Shaping a minibinder against an RNA polymerase sigma factor

The target is an RNA polymerase sigma factor from Rhodospirillales, possibly a single domain of it. Sigma factors direct bacterial RNA polymerase to promoters. The site is mostly helical, with a hydrophobic patch bordered by charged side chains.

Target sequence: MADDDDRLLSGIAAGDRTSFAQLRERHLNRIFSLALRVTGSRADAEDAAQEAFTRAWRKASTWRPGEAKFSTWLYRVTMNLCIDARRKPRADQLDPDLPVVDPAPGAESVLLAQEQDQRVRAAMAALPERQREAMALCYTLGLSNAEAAATMEISVKAYESLLVRAKRDIRARLEGSDQ

Starting binder, 68 residues: SSAREEIRRLARPFEPFLRRVGRERGLDEAARALRRRLLRRGFSSEFASHAAIVLGVEGIDELLRRAR

All structures here are computed, and whether a mutation helps or hurts binding is a prediction that no experiment has checked.

At the start, binder helix 3 lies along target V120, M135, Y139 and I170, while helix 2 meets the stretch from Y139 to N145. Each variant is built on and compared with the current lead, initially the starting binder.

1. Changing V to D at position 21 and H to L at position 50 is computed to be unfavorable. Binder position 21 has no steady target contact either way. L50 rests against target D117 and V120 as histidine did, but the pose shifts. Leucine offers the aspartate no polar partner, a possible cost, though either mutation could be responsible.

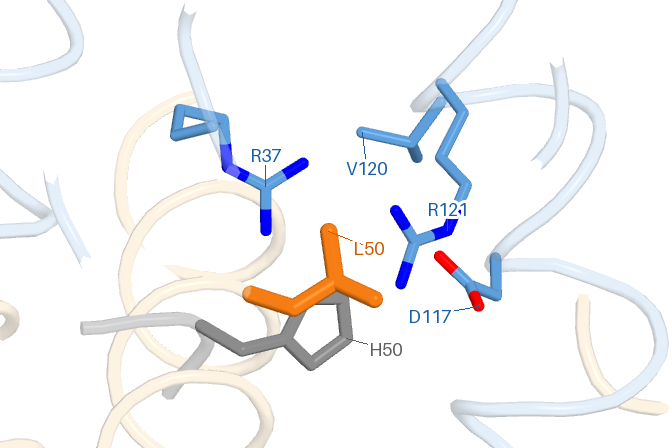
H to L at position 50 near target R37, D117, V120 and R121, with the old side chain gray, the new one orange and target residues blue. Each close-up shows one of several predicted models, with close polar atoms joined by dashes; the text counts only contacts that most of the models share.

2. G to A at position 56 is computed to be neutral. The glycine, in binder helix 3, only grazes target Y139 and K167, whereas alanine's methyl group settles against Y139. The added contact brings no clear gain, and glycine stays.

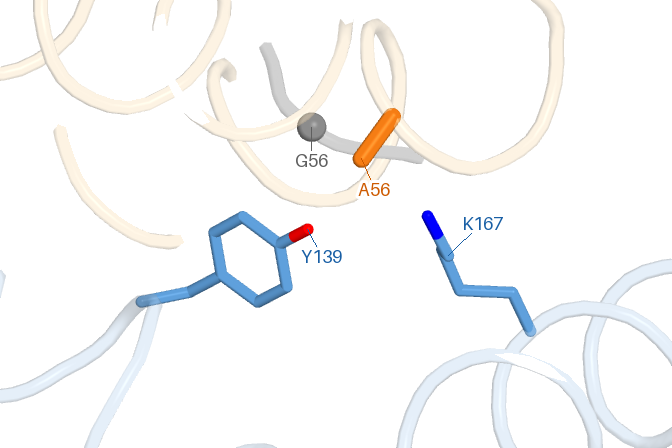
G to A at position 56, beside target Y139 and K167.

3. A to M at position 52 is computed to be strongly unfavorable. Binder A52 sits against target Y139, and with methionine there is no reliable bound arrangement. The likely reason is that this spot on helix 3 has too little room for a long side chain.

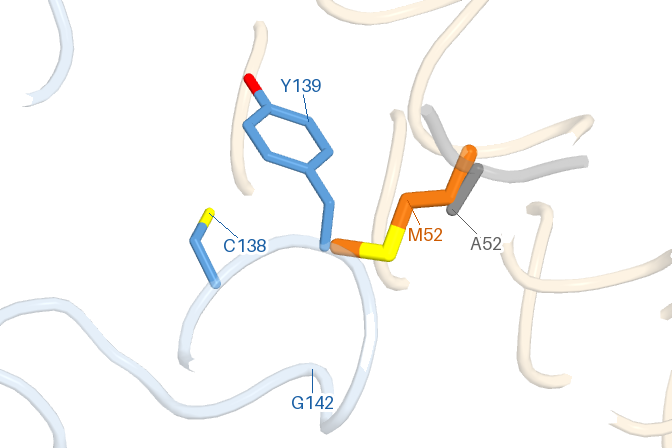
A to M at position 52, with target C138, Y139 and G142.

4. Together, D to S at position 28 and S to A at position 49 are computed to be highly unfavorable. Binder D28, in helix 2, hydrogen bonds to target Y139 and forms a salt bridge with K167, while binder S49 only brushes R37, Y139 and T140. The variant cannot be placed with confidence. Losing the charge pair is a plausible cause, but so is losing the serine hydroxyl.

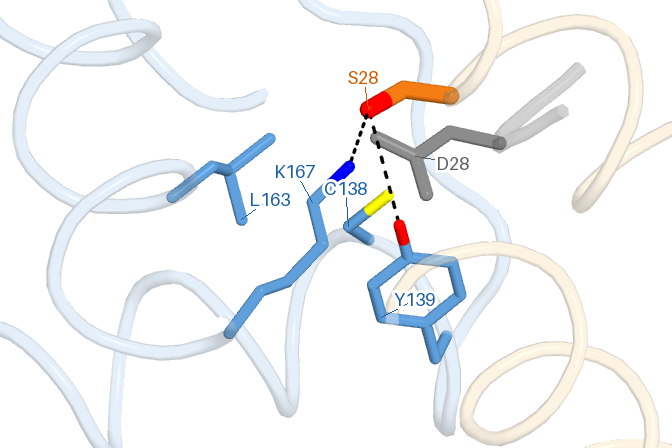
D to S at position 28, near target Y139 and K167.

5. R to P at position 35 with I to K at position 53 is computed to be very unfavorable. Binder R35 hydrogen bonds to the backbone of target Y139 and T140, and binder I53 lies against M135 and Y139. No dependable complex emerges. Proline tends to break helices and lysine brings charge to a greasy patch, so either could explain this.

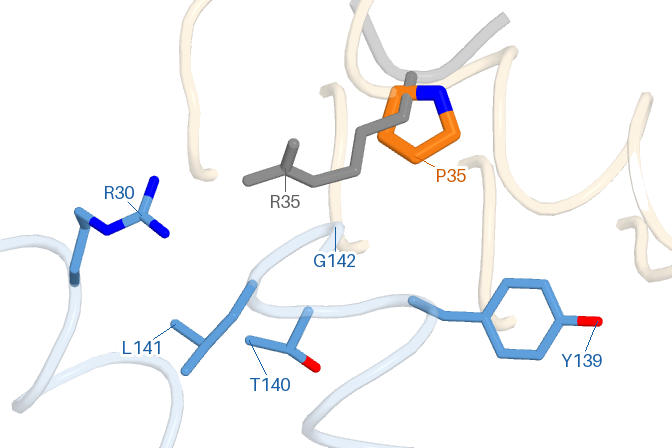
R to P at position 35, overlaid on the earlier design's pose, with target R30, Y139 and T140.

6. H to N at position 50 is computed to be favorable. Asparagine keeps histidine's contacts with target D117 and V120 and adds hydrogen bonds to R37 and D117. Its amide can both donate and accept, which probably suits this mix of charges. Binder E46 also reaches target D117, and the backbone of binder G56 bonds to K167. This becomes the current lead.

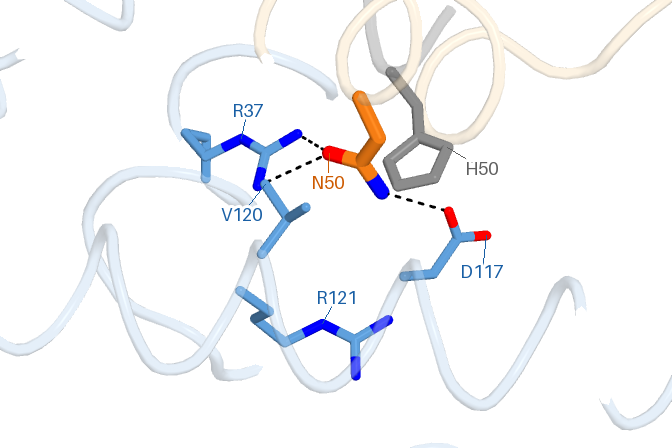
H to N at position 50, among target R37, D117, V120 and R121.

7. The pairing of A to E at position 3 and S to L at position 45 is computed to be favorable. Binder position 3 trades contact with target Q116 for a place near the like-charged D117, hardly an obvious benefit. In binder helix 3, L45 replaces serine's hydrogen bond to target S33 with packing against N29 and S33, while N50 stops leaning on D117. The extra packing may drive the gain, but neither mutation is tested alone. Both carry forward.

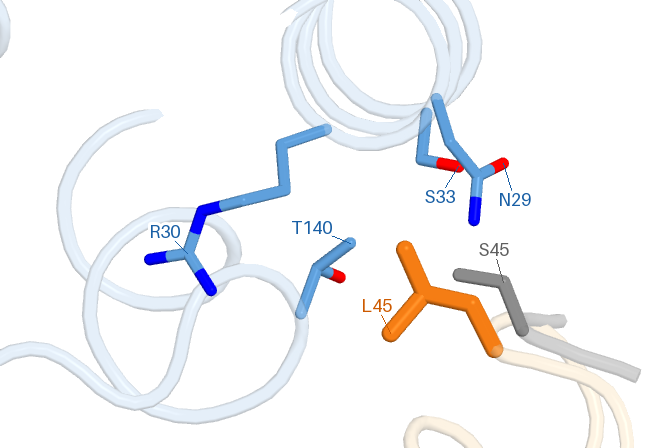
S to L at position 45, with target N29, R30, S33 and T140.

8. D to S at position 28, combined with R to Y at position 35, is computed to be strongly unfavorable. In the current lead, binder D28 engages target C138, Y139 and K167, and binder R35 bonds to the T140 backbone and touches L141 and G142. The variant has no trustworthy bound structure. Serine cannot form the salt bridge and tyrosine lacks arginine's multiple hydrogen-bond donors, so both are suspects.

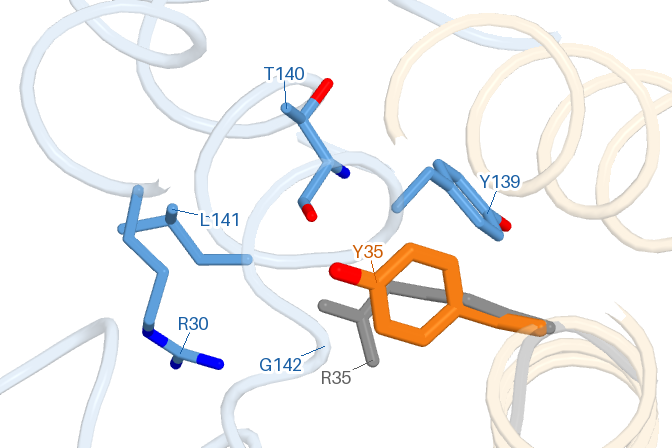
R to Y at position 35, overlaid on the earlier design's pose, near target R30, T140, L141 and G142.

9. R to L at position 32 is computed to be favorable. The arginine, in binder helix 2, touches target G142 and L143 and bonds to the L143 backbone. Leucine instead lies against Y139 and G142, and binder I53 gains contact with target I170. Nonpolar packing on the tyrosine apparently outweighs the lost hydrogen bond and some contacts surrendered by binder D28, A31 and R35. L32 joins the current lead.

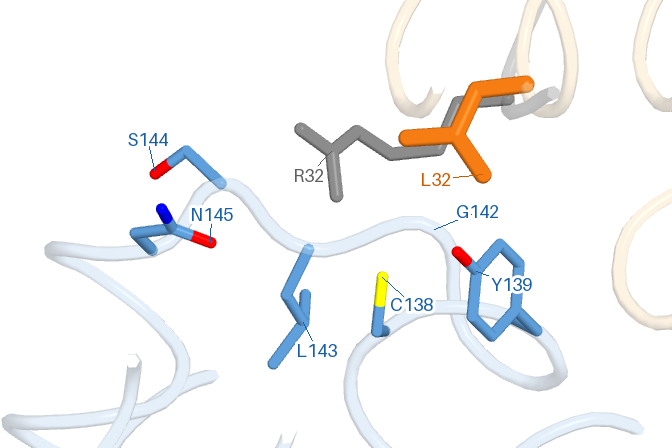
R to L at position 32, alongside target Y139, G142 and L143.

10. With R to Y at position 8 and D to E at position 28, the net effect is computed to be neutral. Binder position 8 stays clear of steady target contact. E28 keeps the salt bridge to target K167 but drops the hydrogen bond to Y139, and binder E62 loses both a salt bridge to R171 and its proximity to like-charged E175. This suggests that charge matters more than length at position 28. Neither mutation is kept.

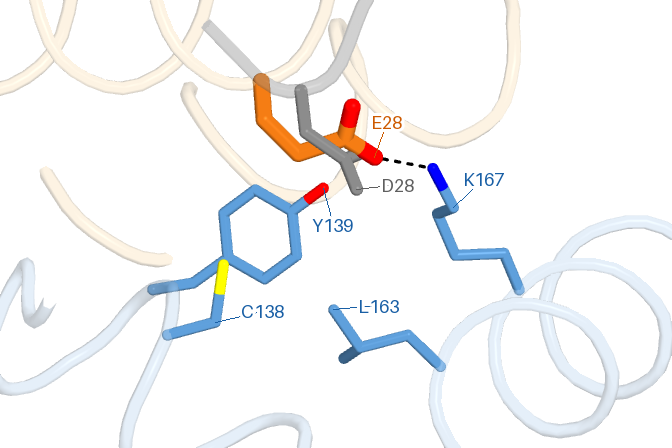
D to E at position 28, near target Y139 and K167.

11. F to L at position 14 plus G to A at position 56 is computed to be favorable. Neither side chain at binder position 14 steadily touches the target, and A56 again meets target Y139. Binder S1 gains a hydrogen bond to target D117, while binder S49 loses packing against T140. Alanine alone was neutral in an earlier background, so the gain could reflect L14 acting within the binder, the intervening mutations or the combination. Both enter the current lead.

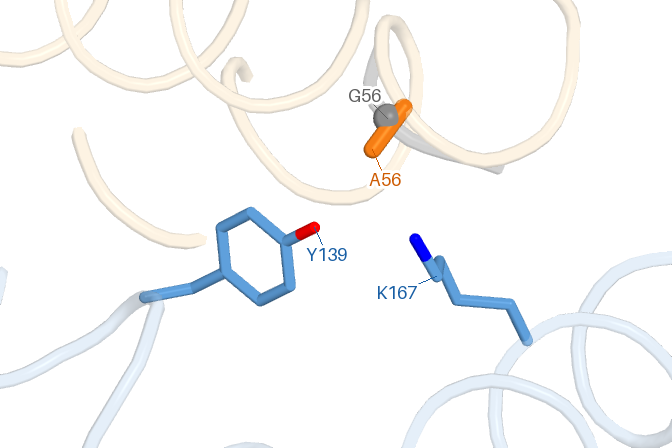
G to A at position 56, next to target Y139 and K167.

12. N to S at position 50 is computed to be unfavorable. Serine preserves the hydrogen bond to target R37 but no longer reaches V120, suggesting that this position benefits from packing as well as polarity. Binder S1 also loses its bond to target D117, and new contacts from binder E46 and S49 do not compensate. Asparagine stays.

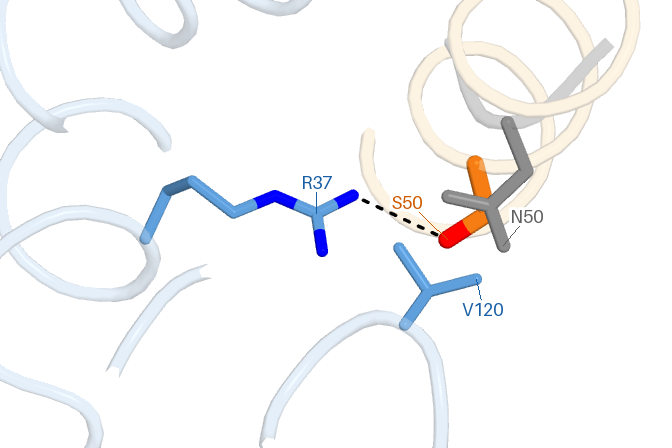
N to S at position 50, with target R37 and V120.

13. S to L at position 1 and A to S at position 56 are jointly computed to be neutral. Leucine at the binder's tip gives up serine's hydrogen bond and packing with target D117, while S56 touches both Y139 and K167. Either both changes are minor or they cancel, and the current lead stands.

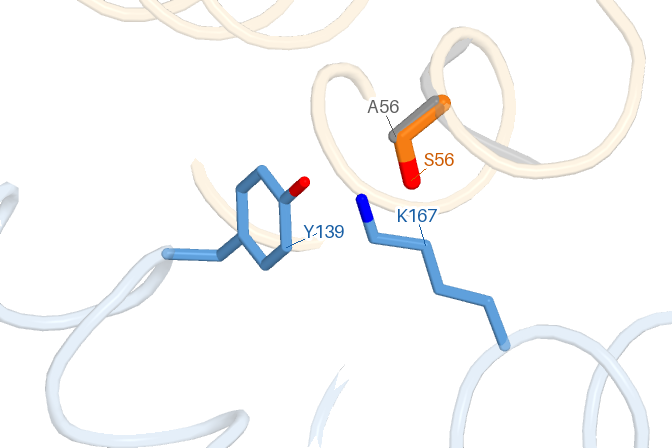
A to S at position 56, beside target Y139 and K167.

14. Introducing A to R at position 31 and N to T at position 50 is computed to be very unfavorable. Binder T50 retains asparagine's contacts with target R37 and V120. Binder R31 presses on target Y139, which alanine only skimmed, but brings positive charge close to K167. Binder E46, S49 and I53 lose their respective links to target R121, T140 and I170. Crowding and repulsion from arginine seem likely, though threonine's branched shape could contribute.

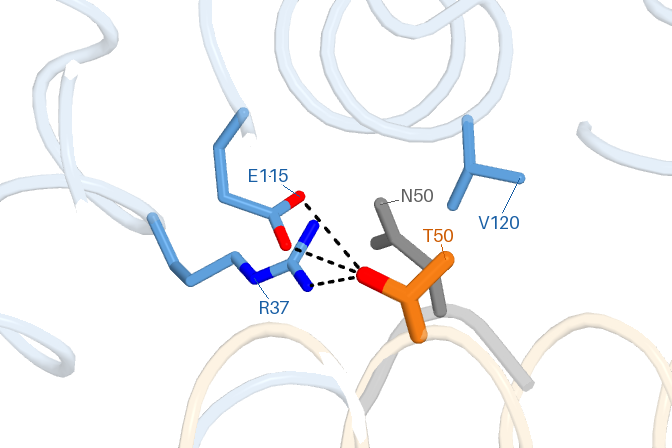
N to T at position 50, with target R37, E115 and V120.

15. S to K at position 49 with I to G at position 53 is computed to be highly unfavorable. Binder S49 now hydrogen bonds to target R37, T140 and the Y139 backbone, while binder I53 spans V120, M124, M135, Y139 and I170. The variant yields no convincing placement. Lysine would put bulk and positive charge beside R37, and glycine would empty the hydrophobic center, so either might be enough.

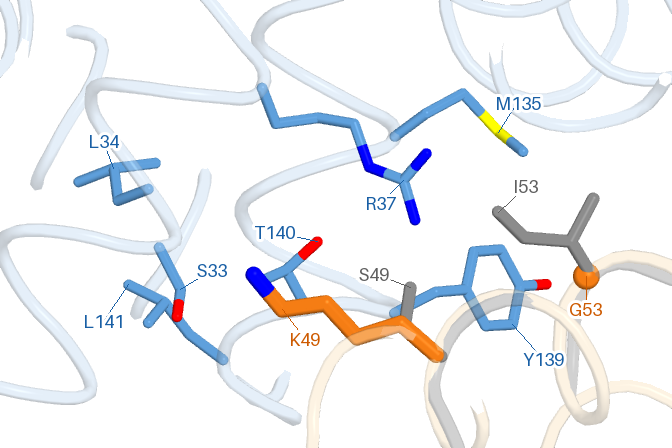
S to K at position 49 and I to G at position 53, overlaid on the earlier design's pose, with target R37, M135, Y139 and T140.

16. Finally, L to G at position 32 and E to K at position 46 are computed to be strongly unfavorable. Binder G32 loses leucine's contact with target Y139. Binder K46 forfeits the salt bridge to target R121 and only grazes R37. Both losses plausibly count, and renewed packing of binder S49 against target T140 does not offset them.

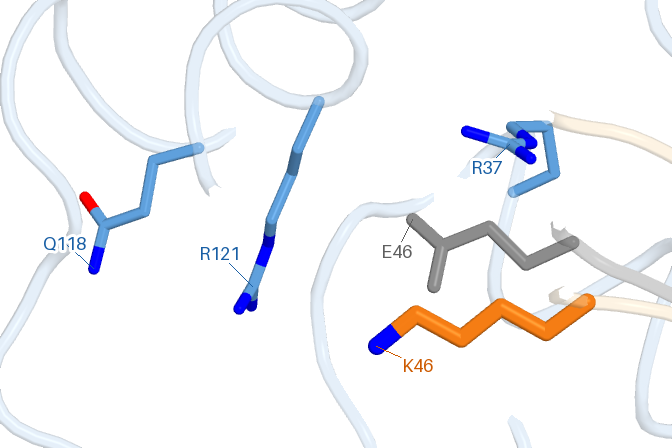
E to K at position 46, near target R37, Q118 and R121.

The best design is variant 11, computed to be far more favorable than the start, with a confidently modelled interface. It carries E3, L14, L32, L45, N50 and A56.

Final binder: SSEREEIRRLARPLEPFLRRVGRERGLDEAALALRRRLLRRGFSLEFASNAAIVLAVEGIDELLRRAR

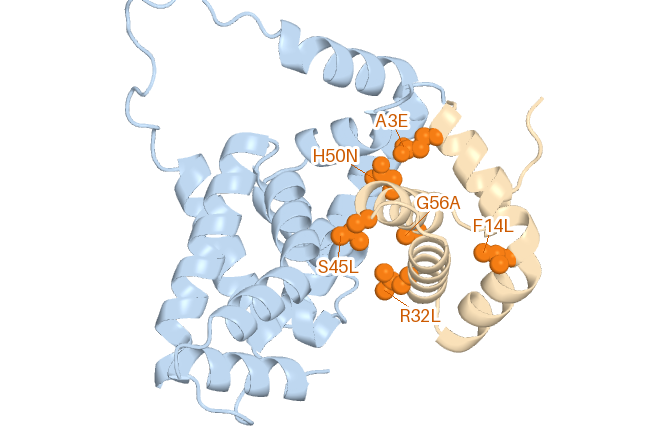
The final complex, with the target pale blue, the binder pale orange and side chains that differ from the start as orange spheres.

The predictions favor a hydrophobic core around target Y139. Binder I53 covers the patch from target V120 to I170, with V57 alongside, L32 against the tyrosine and L45 against S33 and T140. Binder positions 52 and 56 suit small side chains close to the ring.

Around this core, the modelled interface favors acidic residues at binder positions 28 and 46, facing target K167 and R121. Binder R35 and S49 supply hydrogen bonds around target Y139 and T140, and asparagine is the best residue tried at position 50, reaching both R37 and V120. Support for positions 28, 35, 45, 46, 49 and 53 is less direct, since they change only in paired mutations.

The predictions argue against a long side chain at binder position 52 or serine at 50. More tentatively, they discourage new positive charges at 31, 46, 49 or 53, proline or tyrosine at 35, serine at 28, and glycine in place of the hydrophobic residues at 32 and 53.